Client: How does a nanobody grip a site where aspartates lie among tyrosines and aliphatic side chains? Covering the greasy parts risks burying charges without partners. The target is Immunity protein 70 from Lachnospiraceae.

Target sequence: MELYLAKTLDGMKKYGPIYDLSMEPAERVESYQFGFEENEWLLDNVIDGINAECDTLLDDGDYDFISADKCKALKDYLKKMDKSMIPSEYHEVIQKLIEFSDKAIEYGTGMAIDL

Starting nanobody, numbered sequentially rather than by an antibody scheme: QVQLQESGGGLVQAGGSLRLSCAASGGTFSILATGWFRQAPGKEREFVAASNRRNGRTYYADSVRGRFTISRDNAKNTVYLEMNSLKPEDTAVYYCAAATERVKFPWFEEEYSFWGQGTQVTVSS

This is the structural model for those sequences.
Amino acid sequence: MELYLAKTLDGMKKYGPIYDLSMEPAERVESYQFGFEENEWLLDNVIDGINAECDTLLDDGDYDFISADKCKALKDYLKKMDKSMIPSEYHEVIQKLIEFSDKAIEYGTGMAIDL
Amino acid sequence: QVQLQESGGGLVQAGGSLRLSCAASGGTFSILATGWFRQAPGKEREFVAASNRRNGRTYYADSVRGRFTISRDNAKNTVYLEMNSLKPEDTAVYYCAAATERVKFPWFEEEYSFWGQGTQVTVSS
């Protein structure tokens, strides 16, 4: 289960609006691995909001791509979450989602979520 | 056990159209995704299109996007590939594939456990 951040989209395989970032080297794609417990918590608490804000179709075992122009909405959604209601073990994956959305905007690229 | 049979291949002039059919039998309720792949002589088999039954999403290789359309008739357990504006580079054996497990990357042939025998499409200039 991973987050992917594209440093560039040049030469990447594309399937309609979806870029496959999963097989790219570290100089082209930054990745963040997370475990089963983070995955289940995201599915239960976060993924429905991401789908609504970013027009993604993420569920258990899915992969989707979020273009830079959708990462503003993603970041705004994540920043509206009440941090006091997030268990401390999930703070890192939320911080990485925010970090990757910021970098995707800066690079003009996008990010992917692999559940 | 799932079995797949392709049909609808043939010879067509460039700019023409064909519709391929993939009829499924045996355990068809367990099919979660159907894909189309093609192999030209001397080349590796490549992804063409896929339909994910669970989320309703369709996927296309960039080389066929806007020209090919995948669709499904649940009553007939059949998936179609409508191919328009055909080009000589579309010449290949076309294979239907099915998965009975969740498919994360529909463009990877390793995701699919069941395969048809293939149907030849030849596009002449």

Consultant: Every structure and binding verdict here is a prediction from modelling, not a measurement. At the start, binder Arg54 and Arg57 in CDR2 form salt bridges with target Asp62 and Asp64. In CDR3, Lys104 pairs with target Asp114, while Phe105 and Trp107 lie against target Tyr63. Each step is compared with the incumbent, the best design so far.

Client: What happens with arginine 54 to tyrosine and arginine 57 to valine?

Consultant: Predicted binding is far weaker, with no reliable placement of the nanobody. Neither replacement is charged, so losing the bridges to target Asp62 and Asp64 is a likely cause.

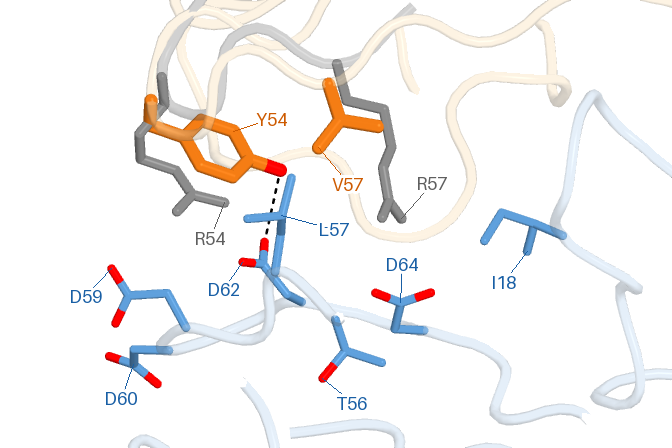
Arginine 54 to tyrosine and arginine 57 to valine near target Asp62 and Asp64, with old side chains gray, new ones orange and target residues blue. Here and below, any dashes link polar atoms that lie close in one sampled model; the text goes by what most predictions agree on, which may be fewer bonds.

Client: And tyrosine 59 to phenylalanine, in CDR2, with phenylalanine 105 to glycine?

Consultant: The predicted effect is strongly negative, and the docking is uncertain. Binder Tyr59 rests on target Ile18 and loses only a hydroxyl. Glycine removes the whole ring that covers target Ser22 and Tyr63 and may loosen the loop, though neither swap is isolated.

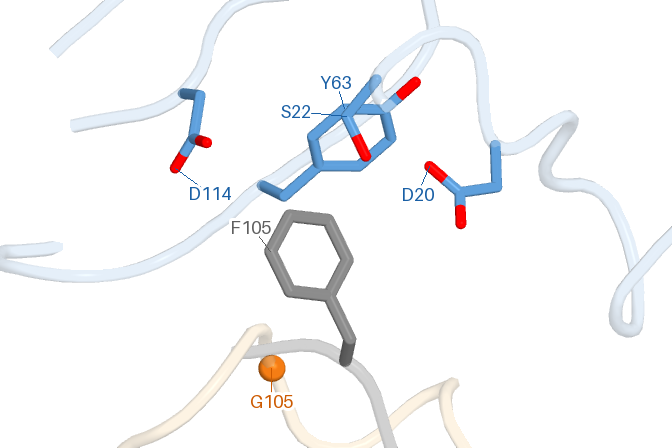
Phenylalanine 105 to glycine near target Ser22 and Tyr63.

Client: What about arginine 54 to glutamate with asparagine 55 to aspartate?

Consultant: Much weaker predicted binding, without a dependable complex. Binder Asn55 only grazes target Leu57, but together the swaps trade a salt bridge for two negative charges near target Asp59, Asp60 and Asp62. Repulsion is plausible.

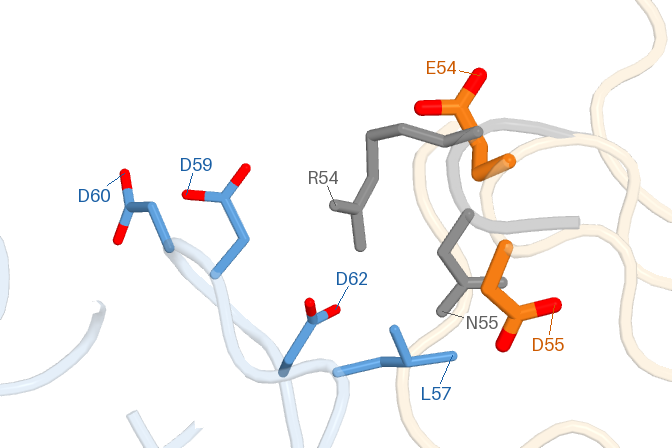
Arginine 54 to glutamate and asparagine 55 to aspartate near target Leu57, Asp60 and Asp62.

Client: Arginine 57 to lysine, with phenylalanine 108 to serine in CDR3?

Consultant: The predicted effect is heavily negative, leaving the arrangement unresolved. Lysine keeps the charge facing target Asp64 but shortens the reach, and serine drops a ring that brushes target Asp20 and Met23. Either could matter.

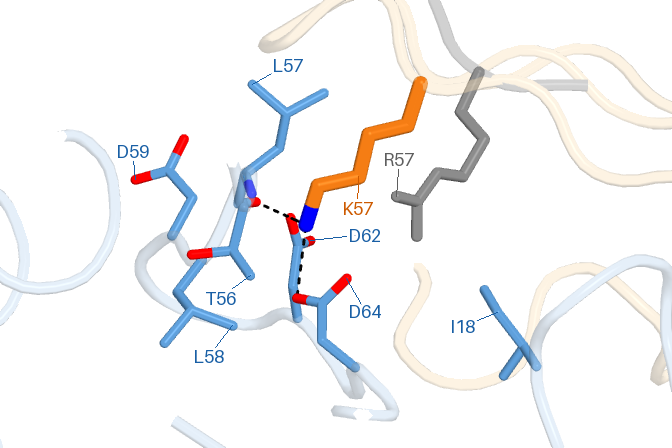
Arginine 57 to lysine near target Ile18, Leu57 and Asp64.

Client: Arginine 57 to serine, with phenylalanine 105 to tyrosine?

Consultant: Predicted binding is far weaker, and no trustworthy structure emerges. Serine cannot supply the bridge to target Asp64 or much cover for Ile18 and Leu57. Tyrosine adds a hydroxyl to the ring beside target Tyr63, and this pair cannot separate the effects.

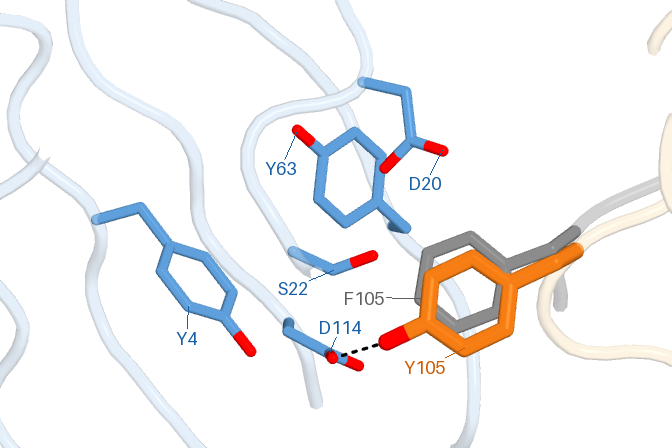
Phenylalanine 105 to tyrosine near target Ser22, Tyr63 and Asp114.

Client: Arginine 54 to tyrosine, with lysine 104 to valine?

Consultant: A large negative effect is predicted, with no settled fit. The charges that meet target Asp62 and Asp114 both go. Valine is also probably too short to lie along target Gly61, Asp62 and Tyr63 as lysine does.

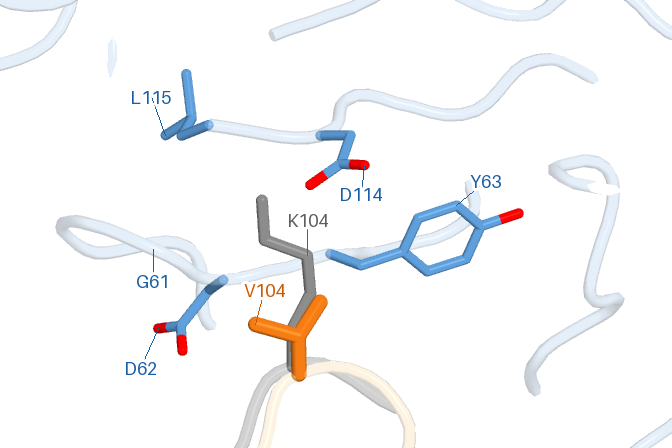
Lysine 104 to valine near target Gly61, Tyr63 and Asp114.

Client: What does phenylalanine 105 to tyrosine do alone?

Consultant: Predicted binding is stronger, and this becomes the incumbent. The ring still covers target Ser22 and Tyr63, and its hydroxyl hydrogen-bonds to Asp114, which probably explains the gain. Binder Phe108 settles against target Met23, while binder Asp62 loses touch with target Lys14. In hindsight, Ser57 looks responsible for the earlier pair's loss.

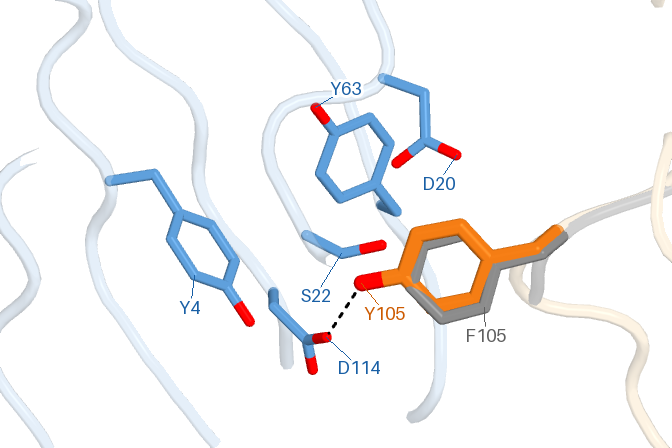
Phenylalanine 105 to tyrosine beside target Ser22, Tyr63 and Asp114.

Client: Tyrosine 59 to leucine?

Consultant: The predicted effect is sharply negative. Leucine touches target Ile18 just as tyrosine does, so the contacts leave this unexplained. Perhaps a broad ring helps support the neighbouring binder side chains.

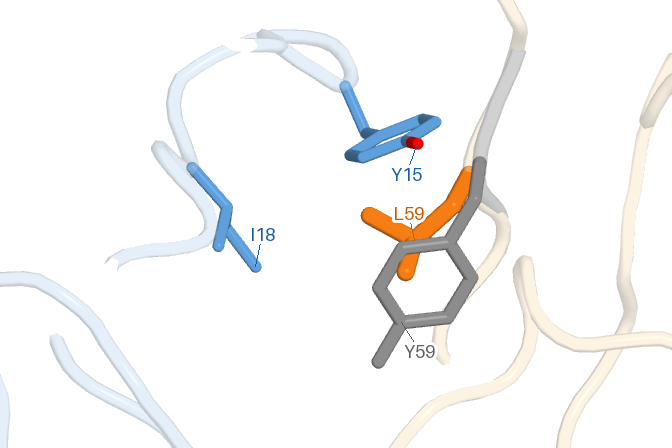
Tyrosine 59 to leucine near target Tyr15 and Ile18.

Client: Arginine 102 to glycine, with phenylalanine 108 to tyrosine, both in CDR3?

Consultant: The predicted effect is positive, and both are carried forward. Glycine gives up arginine's contact with target Asp60, including a backbone hydrogen bond. Binder Tyr108 stays against target Met23 and now also leans on and hydrogen-bonds to Asp20. That bond may help, but the credit belongs to the pair.

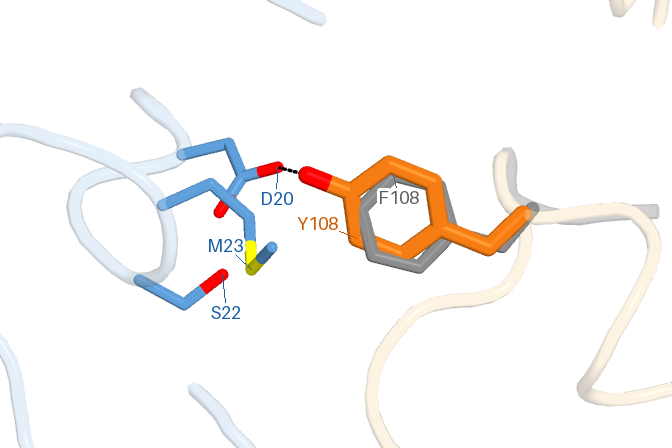
Phenylalanine 108 to tyrosine near target Asp20 and Met23.

Client: Phenylalanine 29 to serine, in CDR1, with tyrosine 59 to tryptophan?

Consultant: Predicted binding comes out stronger, so both join the incumbent. Binder position 29 has no lasting target contact either way, Trp59 only skims target Ile18, and binder Arg57 slips off that residue. Nothing in these contacts accounts for the gain.

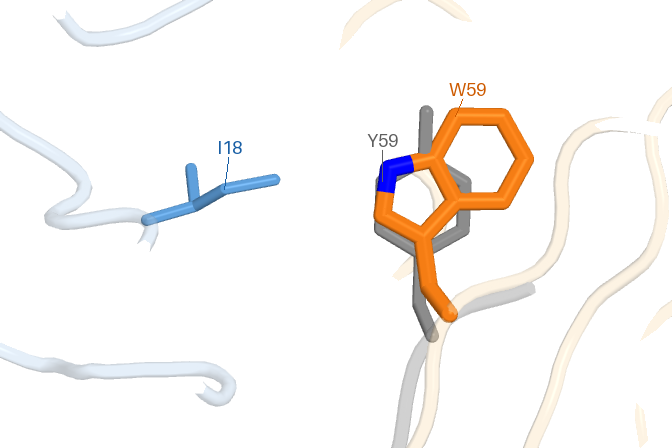
Tyrosine 59 to tryptophan near target Ile18.

Client: Lysine 104 to glycine, with tryptophan 107 to phenylalanine?

Consultant: Far weaker binding is predicted, with no convincing complex. Glycine forfeits the bridge to target Asp114. Binder Trp107 spans target Tyr15, Ile18 and Tyr63 and hydrogen-bonds to Asp20, whereas phenylalanine is smaller and lacks the ring NH. Both losses could contribute.

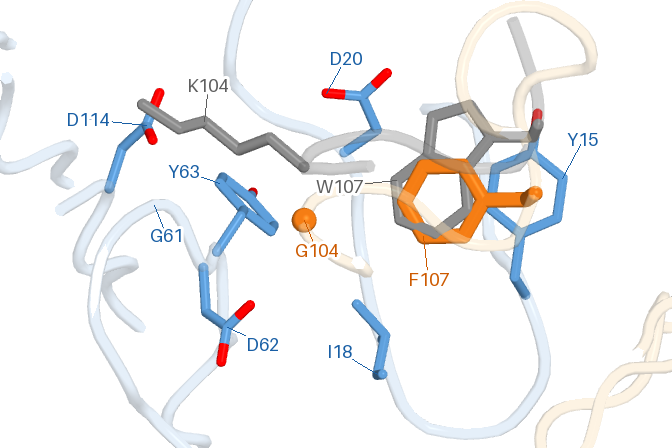
Lysine 104 to glycine and tryptophan 107 to phenylalanine near target Tyr15, Asp20, Tyr63 and Asp114.

Client: Lysine 104 to arginine?

Consultant: Predicted binding is weaker. Arginine keeps the bridge to target Asp114 and the contact with Gly61, but no longer lies against Asp62 and Tyr63. Lysine's slimmer tip seems to fit better.

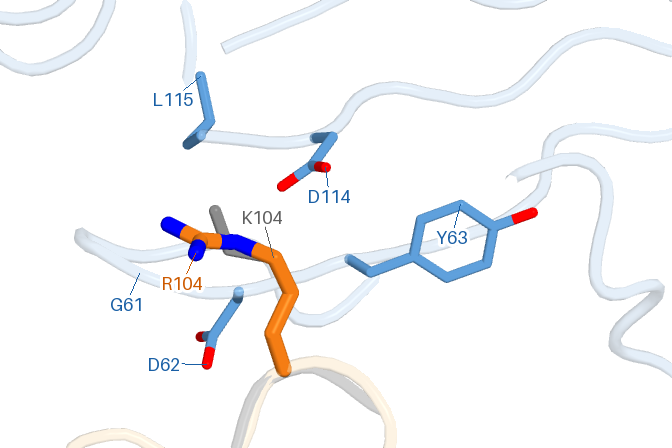
Lysine 104 to arginine near target Asp62, Tyr63 and Asp114.

Client: And lysine 104 to arginine with tyrosine 105 to isoleucine?

Consultant: Here the predicted effect is strongly negative, and the placement is unreliable. Arginine alone costs less, which suggests that isoleucine adds harm. It has neither a flat ring for target Tyr63 nor a hydroxyl for Asp114.

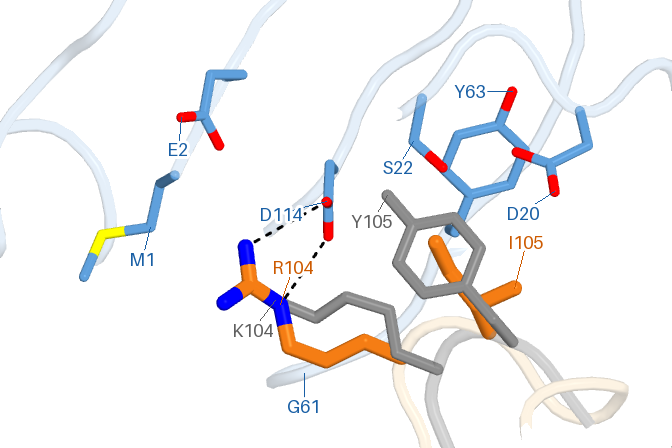
Lysine 104 to arginine and tyrosine 105 to isoleucine near target Ser22, Tyr63 and Asp114.

Client: Asparagine 52 to arginine, in CDR2, with lysine 104 to aspartate?

Consultant: Predicted binding ends up much weaker. Unlike asparagine, binder Arg52 engages the target, bridging to Asp62 and bonding to Gly61's backbone, and binder Arg54 gains a bond to target Asp60's backbone. But binder Asp104 loses most of lysine's packing and faces target Asp114 with a like charge, which probably outweighs those gains.

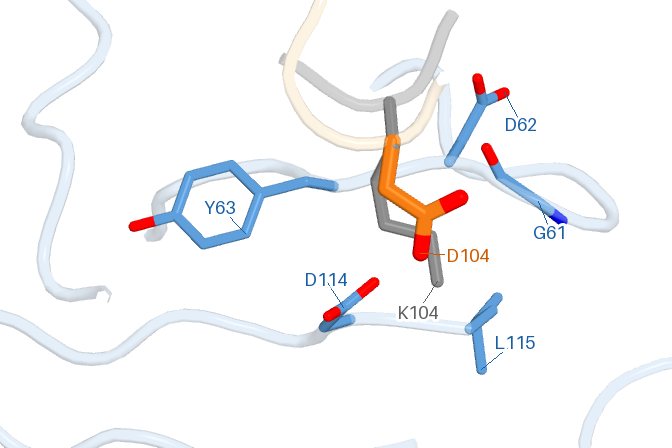
Lysine 104 to aspartate near target Gly61 and Asp114.

Client: Arginine 57 to alanine, with tyrosine 105 to lysine?

Consultant: The pair has a large negative predicted effect. Binder Lys105 bridges to target Asp114, bonds to Ser22 and still touches Tyr63, though it leaves Asp20. Alanine loses the bridge to target Asp64 and scarcely reaches Leu57. The new bridge apparently cannot repay the lost arginine and ring.

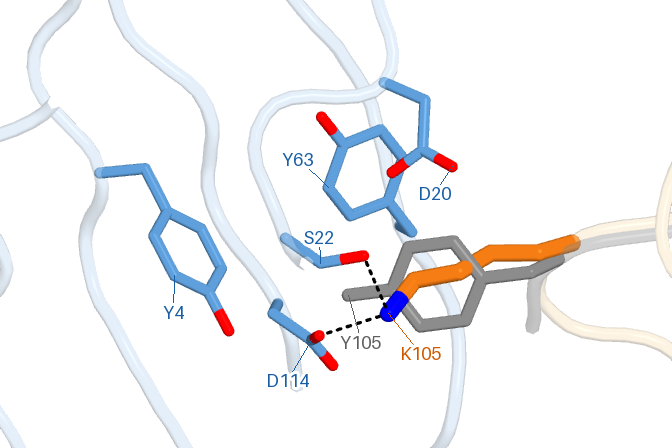
Tyrosine 105 to lysine near target Ser22, Tyr63 and Asp114.

Client: Arginine 57 to lysine by itself?

Consultant: Predicted binding is far weaker. Lysine keeps both the Leu57 contact and the Asp64 bridge on the target, and the only loss is binder Tyr108's packing against target Asp20. That hardly explains so large a drop, although arginine's broad, flat tip may hold the carboxylate better.

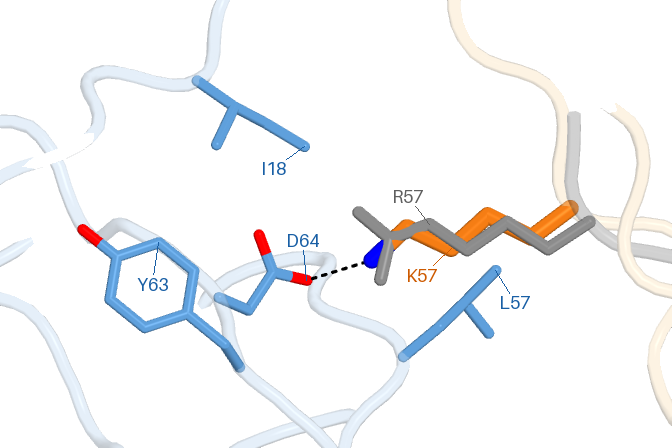
Arginine 57 to lysine near target Leu57 and Asp64.

Client: Arginine 54 to threonine, with lysine 104 to arginine?

Consultant: The predicted effect is very negative. Threonine loses the bridge to target Asp62, Arg104 again misses target Asp62 and Tyr63, and binder Tyr108 stops packing against target Asp20. The drop exceeds that for Arg104 alone, implying that binder Arg54 matters.

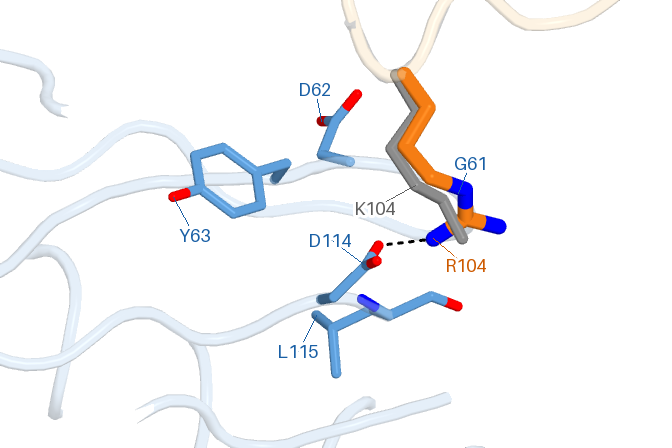
Lysine 104 to arginine near target Gly61, Asp62, Tyr63 and Asp114.

Client: Which design comes out best?

Consultant: The one carrying Ser29, Trp59, Gly102, Tyr105 and Tyr108. Its predicted binding is far stronger than the start's, and its interface is modelled with confidence.

Final sequence: QVQLQESGGGLVQAGGSLRLSCAASGGTSSILATGWFRQAPGKEREFVAASNRRNGRTWYADSVRGRFTISRDNAKNTVYLEMNSLKPEDTAVYYCAAATEGVKYPWYEEEYSFWGQGTQVTVSS

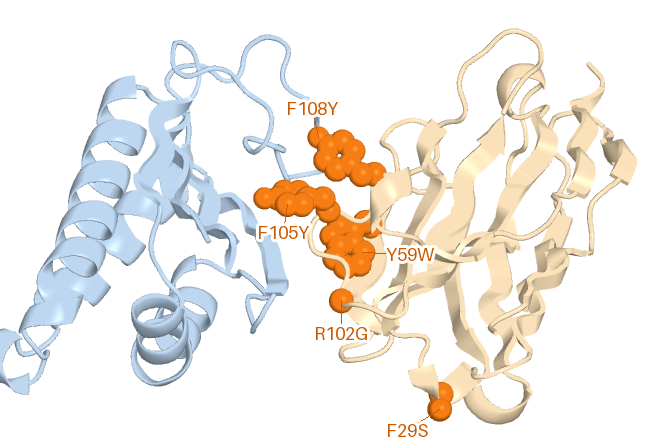
The whole final complex, with the target pale blue, the binder pale orange and side chains that differ from the start as orange spheres.

Client: So what does this target want from a binder?

Consultant: The predictions favor particular positive side chains facing its aspartates: binder Arg54 for target Asp62, Arg57 for Asp64 and Lys104 for Asp114. They also favor rings that both pack and donate hydrogen bonds: binder Tyr105 to target Asp114, and Trp107 and Tyr108 to Asp20, though the evidence at 107 and 108 comes from paired swaps. Binder position 59 seems to prefer a large aromatic. In the framework, binder Phe47, Asp62 and Arg65 meet the target's Lys14 to Gly16 stretch, but remain untested.

The predictions argue against acidic side chains near the target's aspartates, against losing the ring at binder position 105, and against treating lysine and arginine as interchangeable at 57 or 104.